# Designing a minibinder against an SMI1/KNR4 family protein

The site on this SMI1/KNR4 family protein posed a mixed chemical problem. Acidic side chains and polar loops lay among aromatic rings, so a 92-residue minibinder had to cover greasy surface without stranding polar groups away from water. Every structure and binding effect described here was a computational prediction, not a measurement.

Target sequence: MTDANHADADDLLRLTALCPPPMESGKSRSDPSEQTVRNIPGSHHNLVRTYGTGCFDEFLWIFATGADNVNLDIDAATSTTQSTLGLKDAPTLREALSRHHTTPEDLIQWGVTDNGDSLLWIPDGDPAGWPTAVIQAGQLDFAISPRSSTGVVLDLLTGALRLRFFPDDFPSSHPEFSPNPYT

Starting binder: MIDLKEIAEKLKDALEELAKETDVEELKVRSSPDKIVIEIKFKGDLVEKPQEFSEAIQEKVYEIAGGDEEKAEELLRELWKKIRIRMKFRPE

This is the structural model for those sequences.
């Protein structure tokens, strides 16, 4: 079976070739003694180490653990989104997630679009194998990709993954990464 | 079926109210026959989550649909394909 960590490293290499990272990534300024309360995929730590928090193609934001900006922090975003998802009776989403032994209240948010769509891991089993749910703003629709954050970003930017609820002009032909200008 | 110009005008009104409560320096809403572009320039830090603006849009569409949840959801499914929000976070 293909090692998920090797596939993720290949995805990151391809992503950096498509969308070059900044020379000085926005490193987290989190207190070094503060510990992450969530176990997340190592591939995401590599993604953030390479790019920092910021925005792909002026649309797709990625979050980090321990981000100084609470709006870009995985733990803060996850807490808010889990509460919001728990308030809705979403039987189709709940049925889809039940196949992964997961509920919407378990999802871990790693990104958001400018239109308010959420990108979240489905925490079923080993973090290295966690797939991604992409939930449209207002929970009107969703999609599940078997890929983690790096792979999903790559697939969205190359057009290998096309979501019917994303804007018709995404992705652009020459996507760029814009680092978060605020720490 | 969808009048994007009329919708854009109503969305601008709702978003301008939200913008007064946030660190928004400039809000522009433009429409064409096939899309609505909403540009939001923040004065400083990324203070608000993108979801707050999308929630304001959804609330306004619910009102446009006369409070009919099913009609509002149907309109939103088509409308989100035609809306591009662009958030600018650079200080000047």

All mutations were in the binder, and each variant was built from and compared with the best design so far.

## D45N/K49T/W80F

D45N/K49T/W80F was predicted to be neutral, and the starting design was retained. Binder loop residue 45 lost its packing against target Y182, and helix residue 49 lost a hydrogen bond to target T80. In helix 3, the smaller F80 only grazed target N115, where tryptophan had rested. These contacts seemed dispensable, although opposing effects could have cancelled.

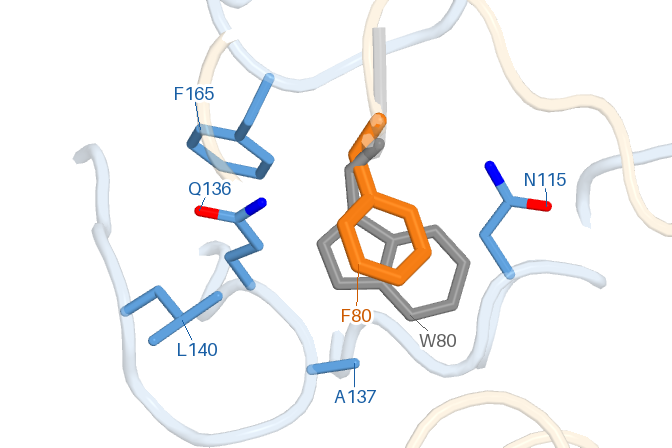
W80F near target N115, Q136 and F165, with the old side chain gray, the new one orange and target residues blue. In every panel, a dashed line is a polar contact in that particular model; the text counts only contacts that most of the models share.

## K81P

K81P ranked far higher and became the best design so far. This helix 3 position made a backbone-to-backbone hydrogen bond with target D168 both before and after, so the contacts did not explain the gain. Proline restricts backbone rotation and may have held the end of the helix in a suitable shape.

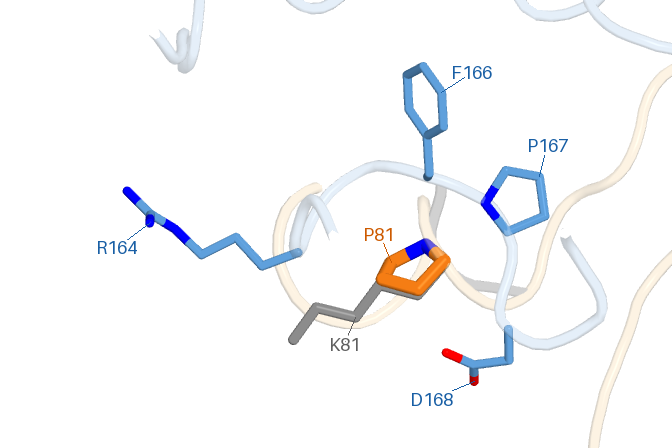
K81P beside target F166, P167 and D168.

## I85G

I85G was predicted to be deleterious and was discarded. Glycine preserved the backbone hydrogen bond from binder strand 3 to target N115 but lost isoleucine's packing against target D114 and N115. Binder G44 also lost its bond to target Y182. The branched side chain probably both covered the target loop and stiffened its own strand.

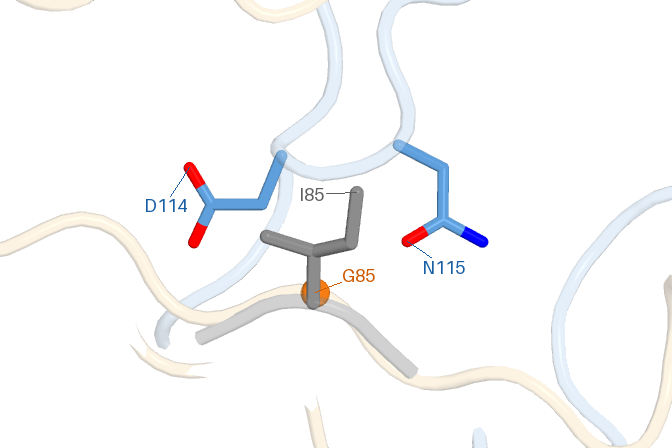
I85G beside target D114 and N115.

## I83V

I83V left the ranking essentially unchanged and was not adopted. Both residues hydrogen-bonded to target N115 through the backbone of strand 3. Because valine is also branched and suits strands, it presumably supported that bond equally well.

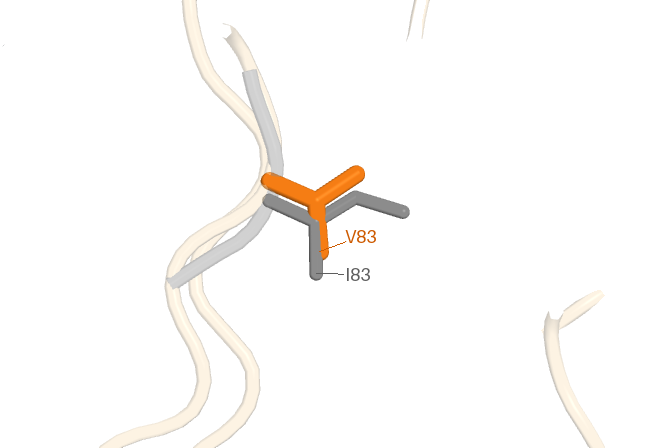
I83V, with no target residue near enough to draw.

## L46W/W80N/R84L

L46W/W80N/R84L ranked far lower and was dropped. In strand 3, binder R84 had formed a salt bridge with target D169, bonded to the backbone of target D57 and E58, and lain against target F59 and P167. Leucine kept only the F59 contact. Binder N80 gave up tryptophan's packing with target Q136 and F165, while loop residue 46 remained peripheral. Losing arginine's polar network was a plausible cause, but no variant isolated it.

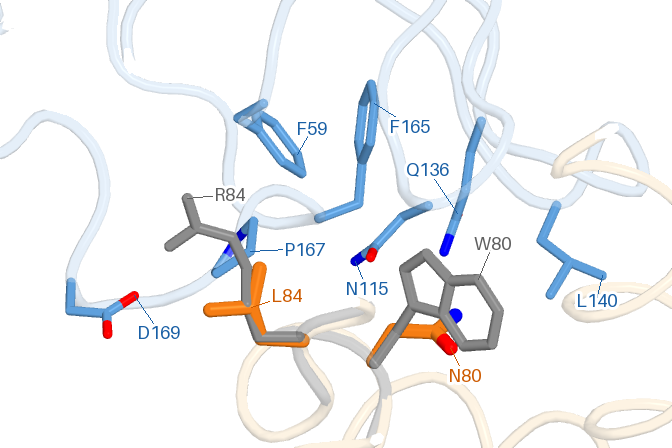
R84L and W80N near target F59, F165, P167 and D169.

## R77M

R77M was predicted to be deleterious and was not kept. The helix 3 arginine had no persistent target contact at this stage, and methionine merely brushed target D141. Direct contacts offered little explanation, though removing a positive charge may have weakened attraction to the acidic surface.

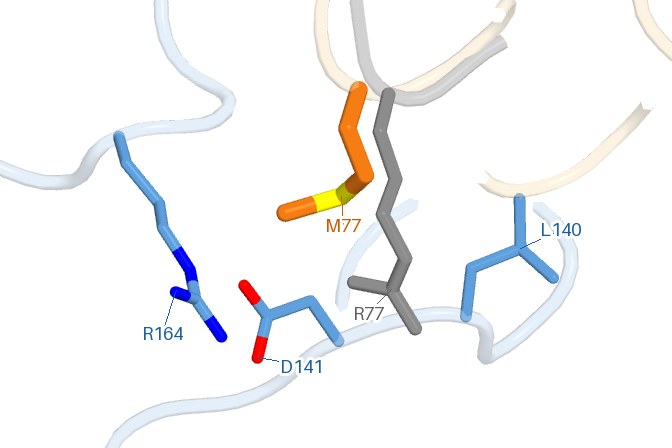
R77M near target L140, D141 and R164.

## A65T/E73L/F89P

A65T/E73L/F89P was predicted to be beneficial and became the best design so far. Binder position 65, in helix 2, stayed clear of the target, and L73 in helix 3 just reached target L140. At the end of strand 3, P89 retained target Y182 but lost phenylalanine's contacts with target W61 and P181. Binder V47 gained packing with target N71, while other contacts disappeared. These changes did not account for the improvement, and no single mutation could be credited.

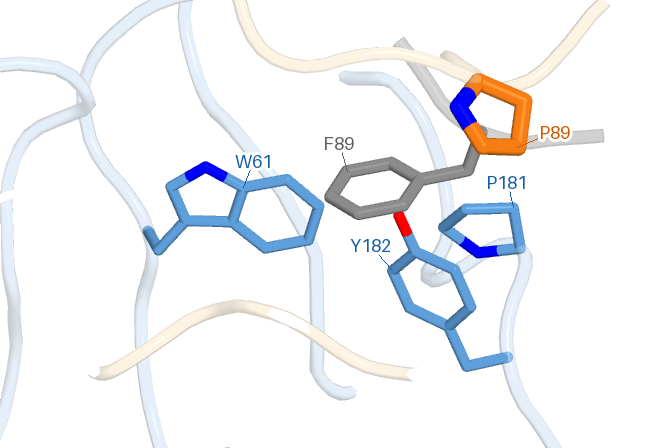
F89P beside target W61, P181 and Y182.

## E48W/R86F/R90Q

E48W/R86F/R90Q ranked about level with the best design so far and was set aside. In helix 2, W48 turned a glancing approach into packing against target W61, N71, L72 and V112. In strand 3, F86 lay against target E58, replacing arginine's salt bridge. Binder loop residue 90 stayed out of contact. Added burial may have offset the lost charge pair.

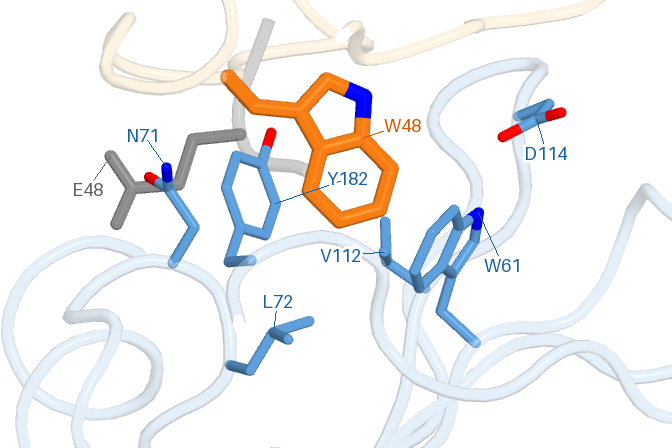
E48W near target W61, N71, L72 and V112, with the old binder laid onto the new pose.

## P81Y

P81Y was predicted to be strongly deleterious, so proline stayed. Tyrosine kept the backbone bond to target D168 and even added packing against it. Lysine, proline and tyrosine had all made that bond, suggesting that proline's advantage lay in backbone shape.

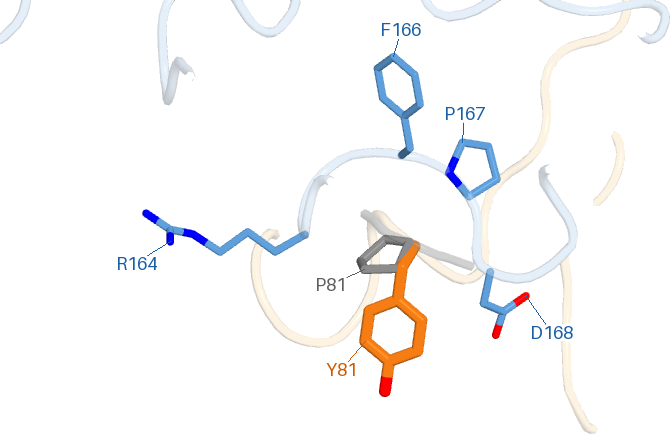
P81Y beside target F166, P167 and D168.

## E48K

E48K was predicted to be neutral and was not carried forward. The helix 2 glutamate had only skimmed target N71 and T80, and lysine made no lasting contact. Charge apparently mattered little at this position.

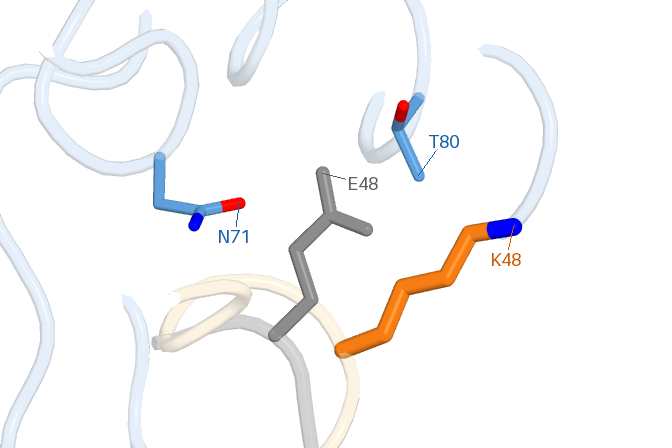
E48K near target N71 and T80.

## Q51R

Q51R ranked higher and became the best design so far. Glutamine in helix 2 had rested against target G116, whereas arginine lay against T84 in a target helix. Binder V47 traded target N71 for A77 and T80, binder E48 also met target T80, and binder P50 left target D114. No new salt bridge appeared, so the longer side chain may have helped by seating one helix against the other.

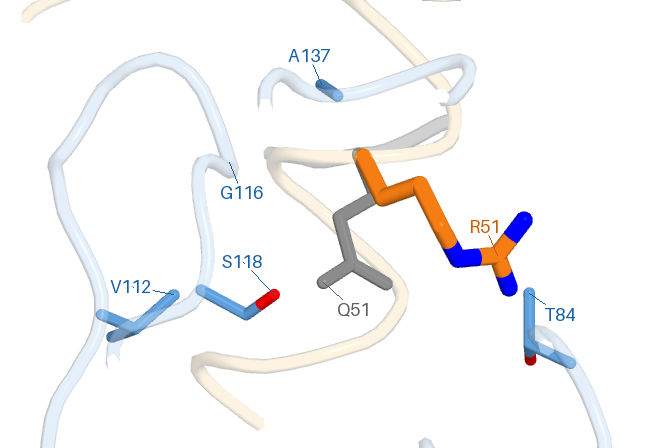
Q51R near target T84, V112 and G116.

## P50Y/I85N/R86H

P50Y/I85N/R86H was predicted to be strongly deleterious and was discarded. In helix 2, Y50 extended proline's contact with target G116 to V112 and D114. In strand 3, N85 kept isoleucine's contacts and added a hydrogen bond to the target D114 backbone, but H86 lost the salt bridge to target E58. The binder loop around L46 also shifted from target W61 and Y182 toward N71. The added contacts did not compensate, and the cost could not be assigned to one mutation.

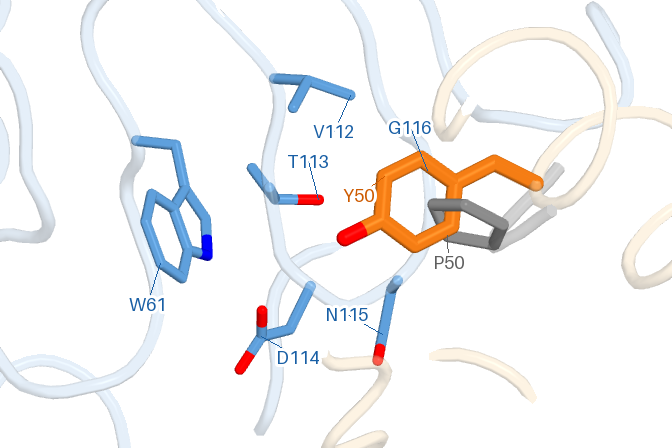
P50Y near target V112, D114 and G116.

## D45E

D45E ranked lower and was not kept. The binder's loop aspartate had made a backbone hydrogen bond to target N71, whereas glutamate leaned on target N69. Binder V47 and E48 lost their contacts with the target helix. One extra methylene preserved the charge but seemed to reposition the loop and the start of helix 2.

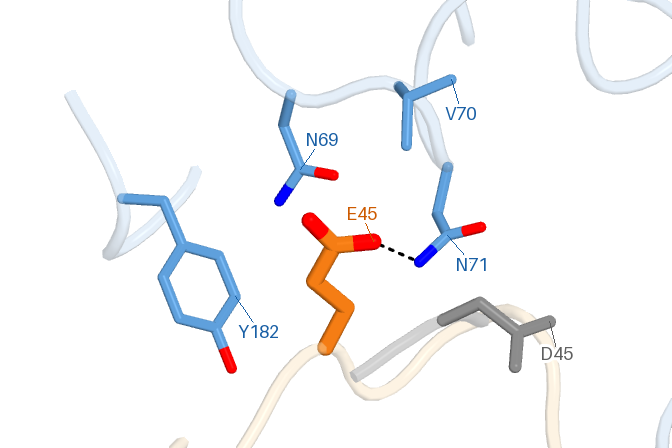
D45E near target N69, N71 and Y182, with the old binder laid onto the new pose.

## L46K

L46K was predicted to be deleterious, and leucine remained. This loop leucine had by then nestled against target W61 and Y182, while lysine scarcely reached Y182. Binder G44 lost its bond to target Y182, and binder V47 left target F63 and A77. A flexible, charged side chain probably fitted this aromatic patch less well than a compact hydrophobic one.

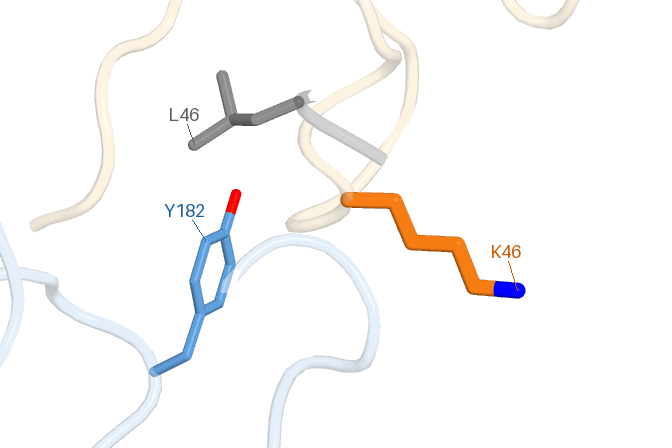
L46K near target Y182, with the old binder laid onto the new pose.

## M87Y

M87Y ranked far lower and was dropped. Tyrosine in strand 3 still lay against target D114 but lost methionine's backbone hydrogen bond to it. Binder V47 and E48 also left the target helix. The rigid ring may have prevented the close approach that flexible methionine allowed.

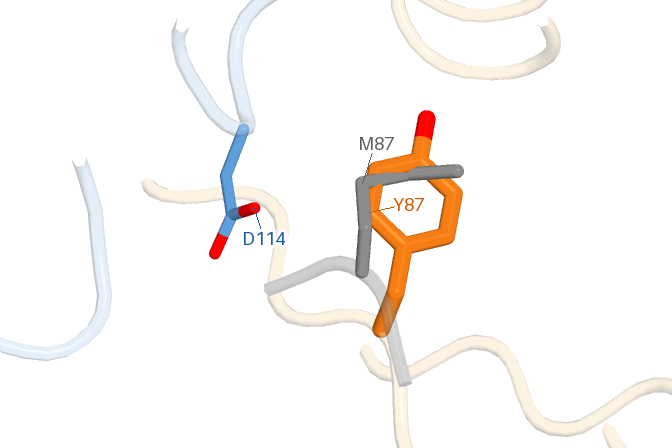
M87Y beside target D114.

## G44Q/V47N/W80M

G44Q/V47N/W80M was predicted to be deleterious and was not adopted. Binder loop residue 44 kept its backbone bond to target Y182. In helix 2, polar N47 lost valine's packing with target F63, A77 and T80, and in helix 3, M80 only brushed target F165, which tryptophan had pressed against. Reduced hydrophobic contact was a likely cause, though the mutations were not separated.

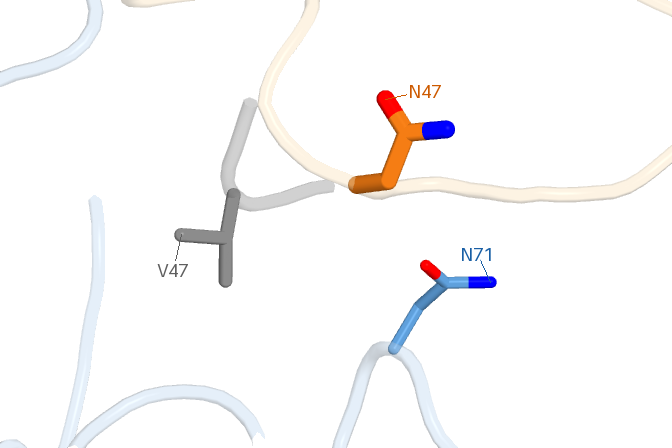
V47N near target N71, with the old binder laid onto the new pose.

## Q58W

Q58W ranked lower, so glutamine stayed in helix 2. Tryptophan preserved the packing against target L140 but lost the hydrogen bond to the target A137 backbone, and binder E55 lost contact with target G138. That stretch of target loop seemed better served by a slim amide than by a bulky ring.

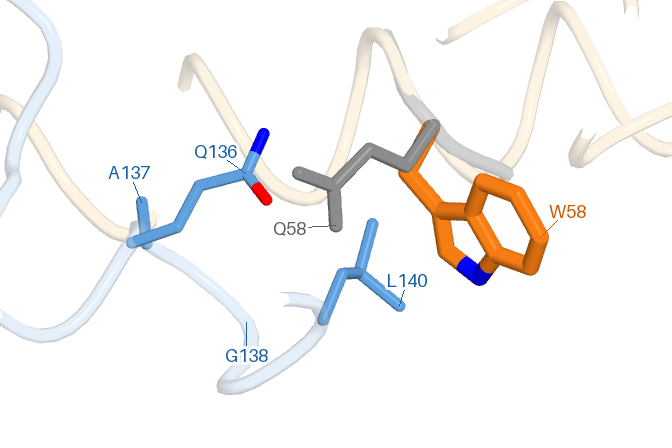
Q58W beside target A137, G138 and L140.

## K35N/D45Q/L46F

K35N/D45Q/L46F was predicted to be deleterious and was discarded. In strand 2, N35 lost lysine's salt bridge to target D169. In the binder loop, Q45 exchanged the backbone bond to target N71 for packing against target Y182, and F46 failed to reproduce leucine's fit against target W61 and Y182. Binder V47 again left the target helix. Any of the mutations could have contributed.

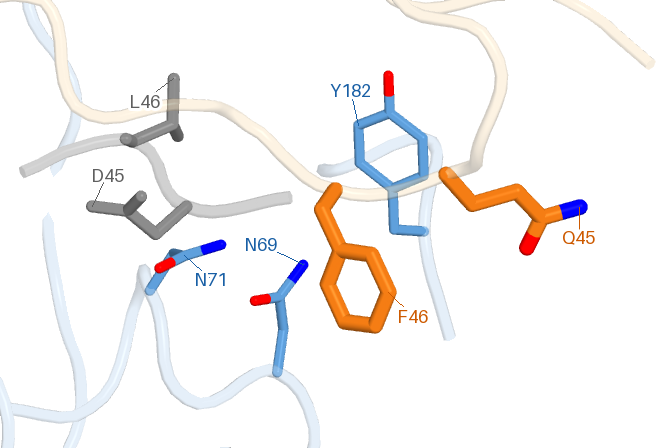
L46F and D45Q near target N69, N71 and Y182, with the old binder laid onto the new pose.

## The final design and what the predictions favored

The best design overall carried Q51R/A65T/E73L/K81P/F89P. It ranked far higher than the start, and its interface was predicted with confidence.

Final binder: MIDLKEIAEKLKDALEELAKETDVEELKVRSSPDKIVIEIKFKGDLVEKPREFSEAIQEKVYEITGGDEEKALELLRELWPKIRIRMKPRPE

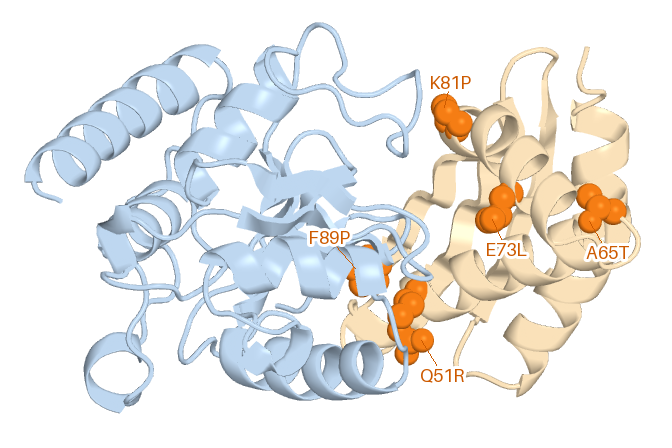
The final complex, with the target pale blue, the binder pale orange and side chains that differ from the start as orange spheres.

The predictions favored a binder whose strand 3 hydrogen-bonded through its backbone to target D114 and N115. Along that strand, binder position 83 accepted isoleucine or valine, 85 favored isoleucine over glycine, and 87 favored methionine over tyrosine. Proline at binder position 81, just before the strand, was the clearest single preference. Binder K35 and R84 paired with target D169, and binder R86 with target E58, although none was tested alone.

In the binder's loop and helix 2, the predictions favored aspartate at 45, compact hydrophobic residues at 46 and probably 47, arginine at 51 against the target helix, and glutamine at 58 for the target A137 backbone. Binder position 48 was tolerant. They argued against removing the arginine at binder position 77, placing lysine against target W61 and Y182, or introducing bulky rings at binder positions 58, 81 and 87, even where a ring added contact.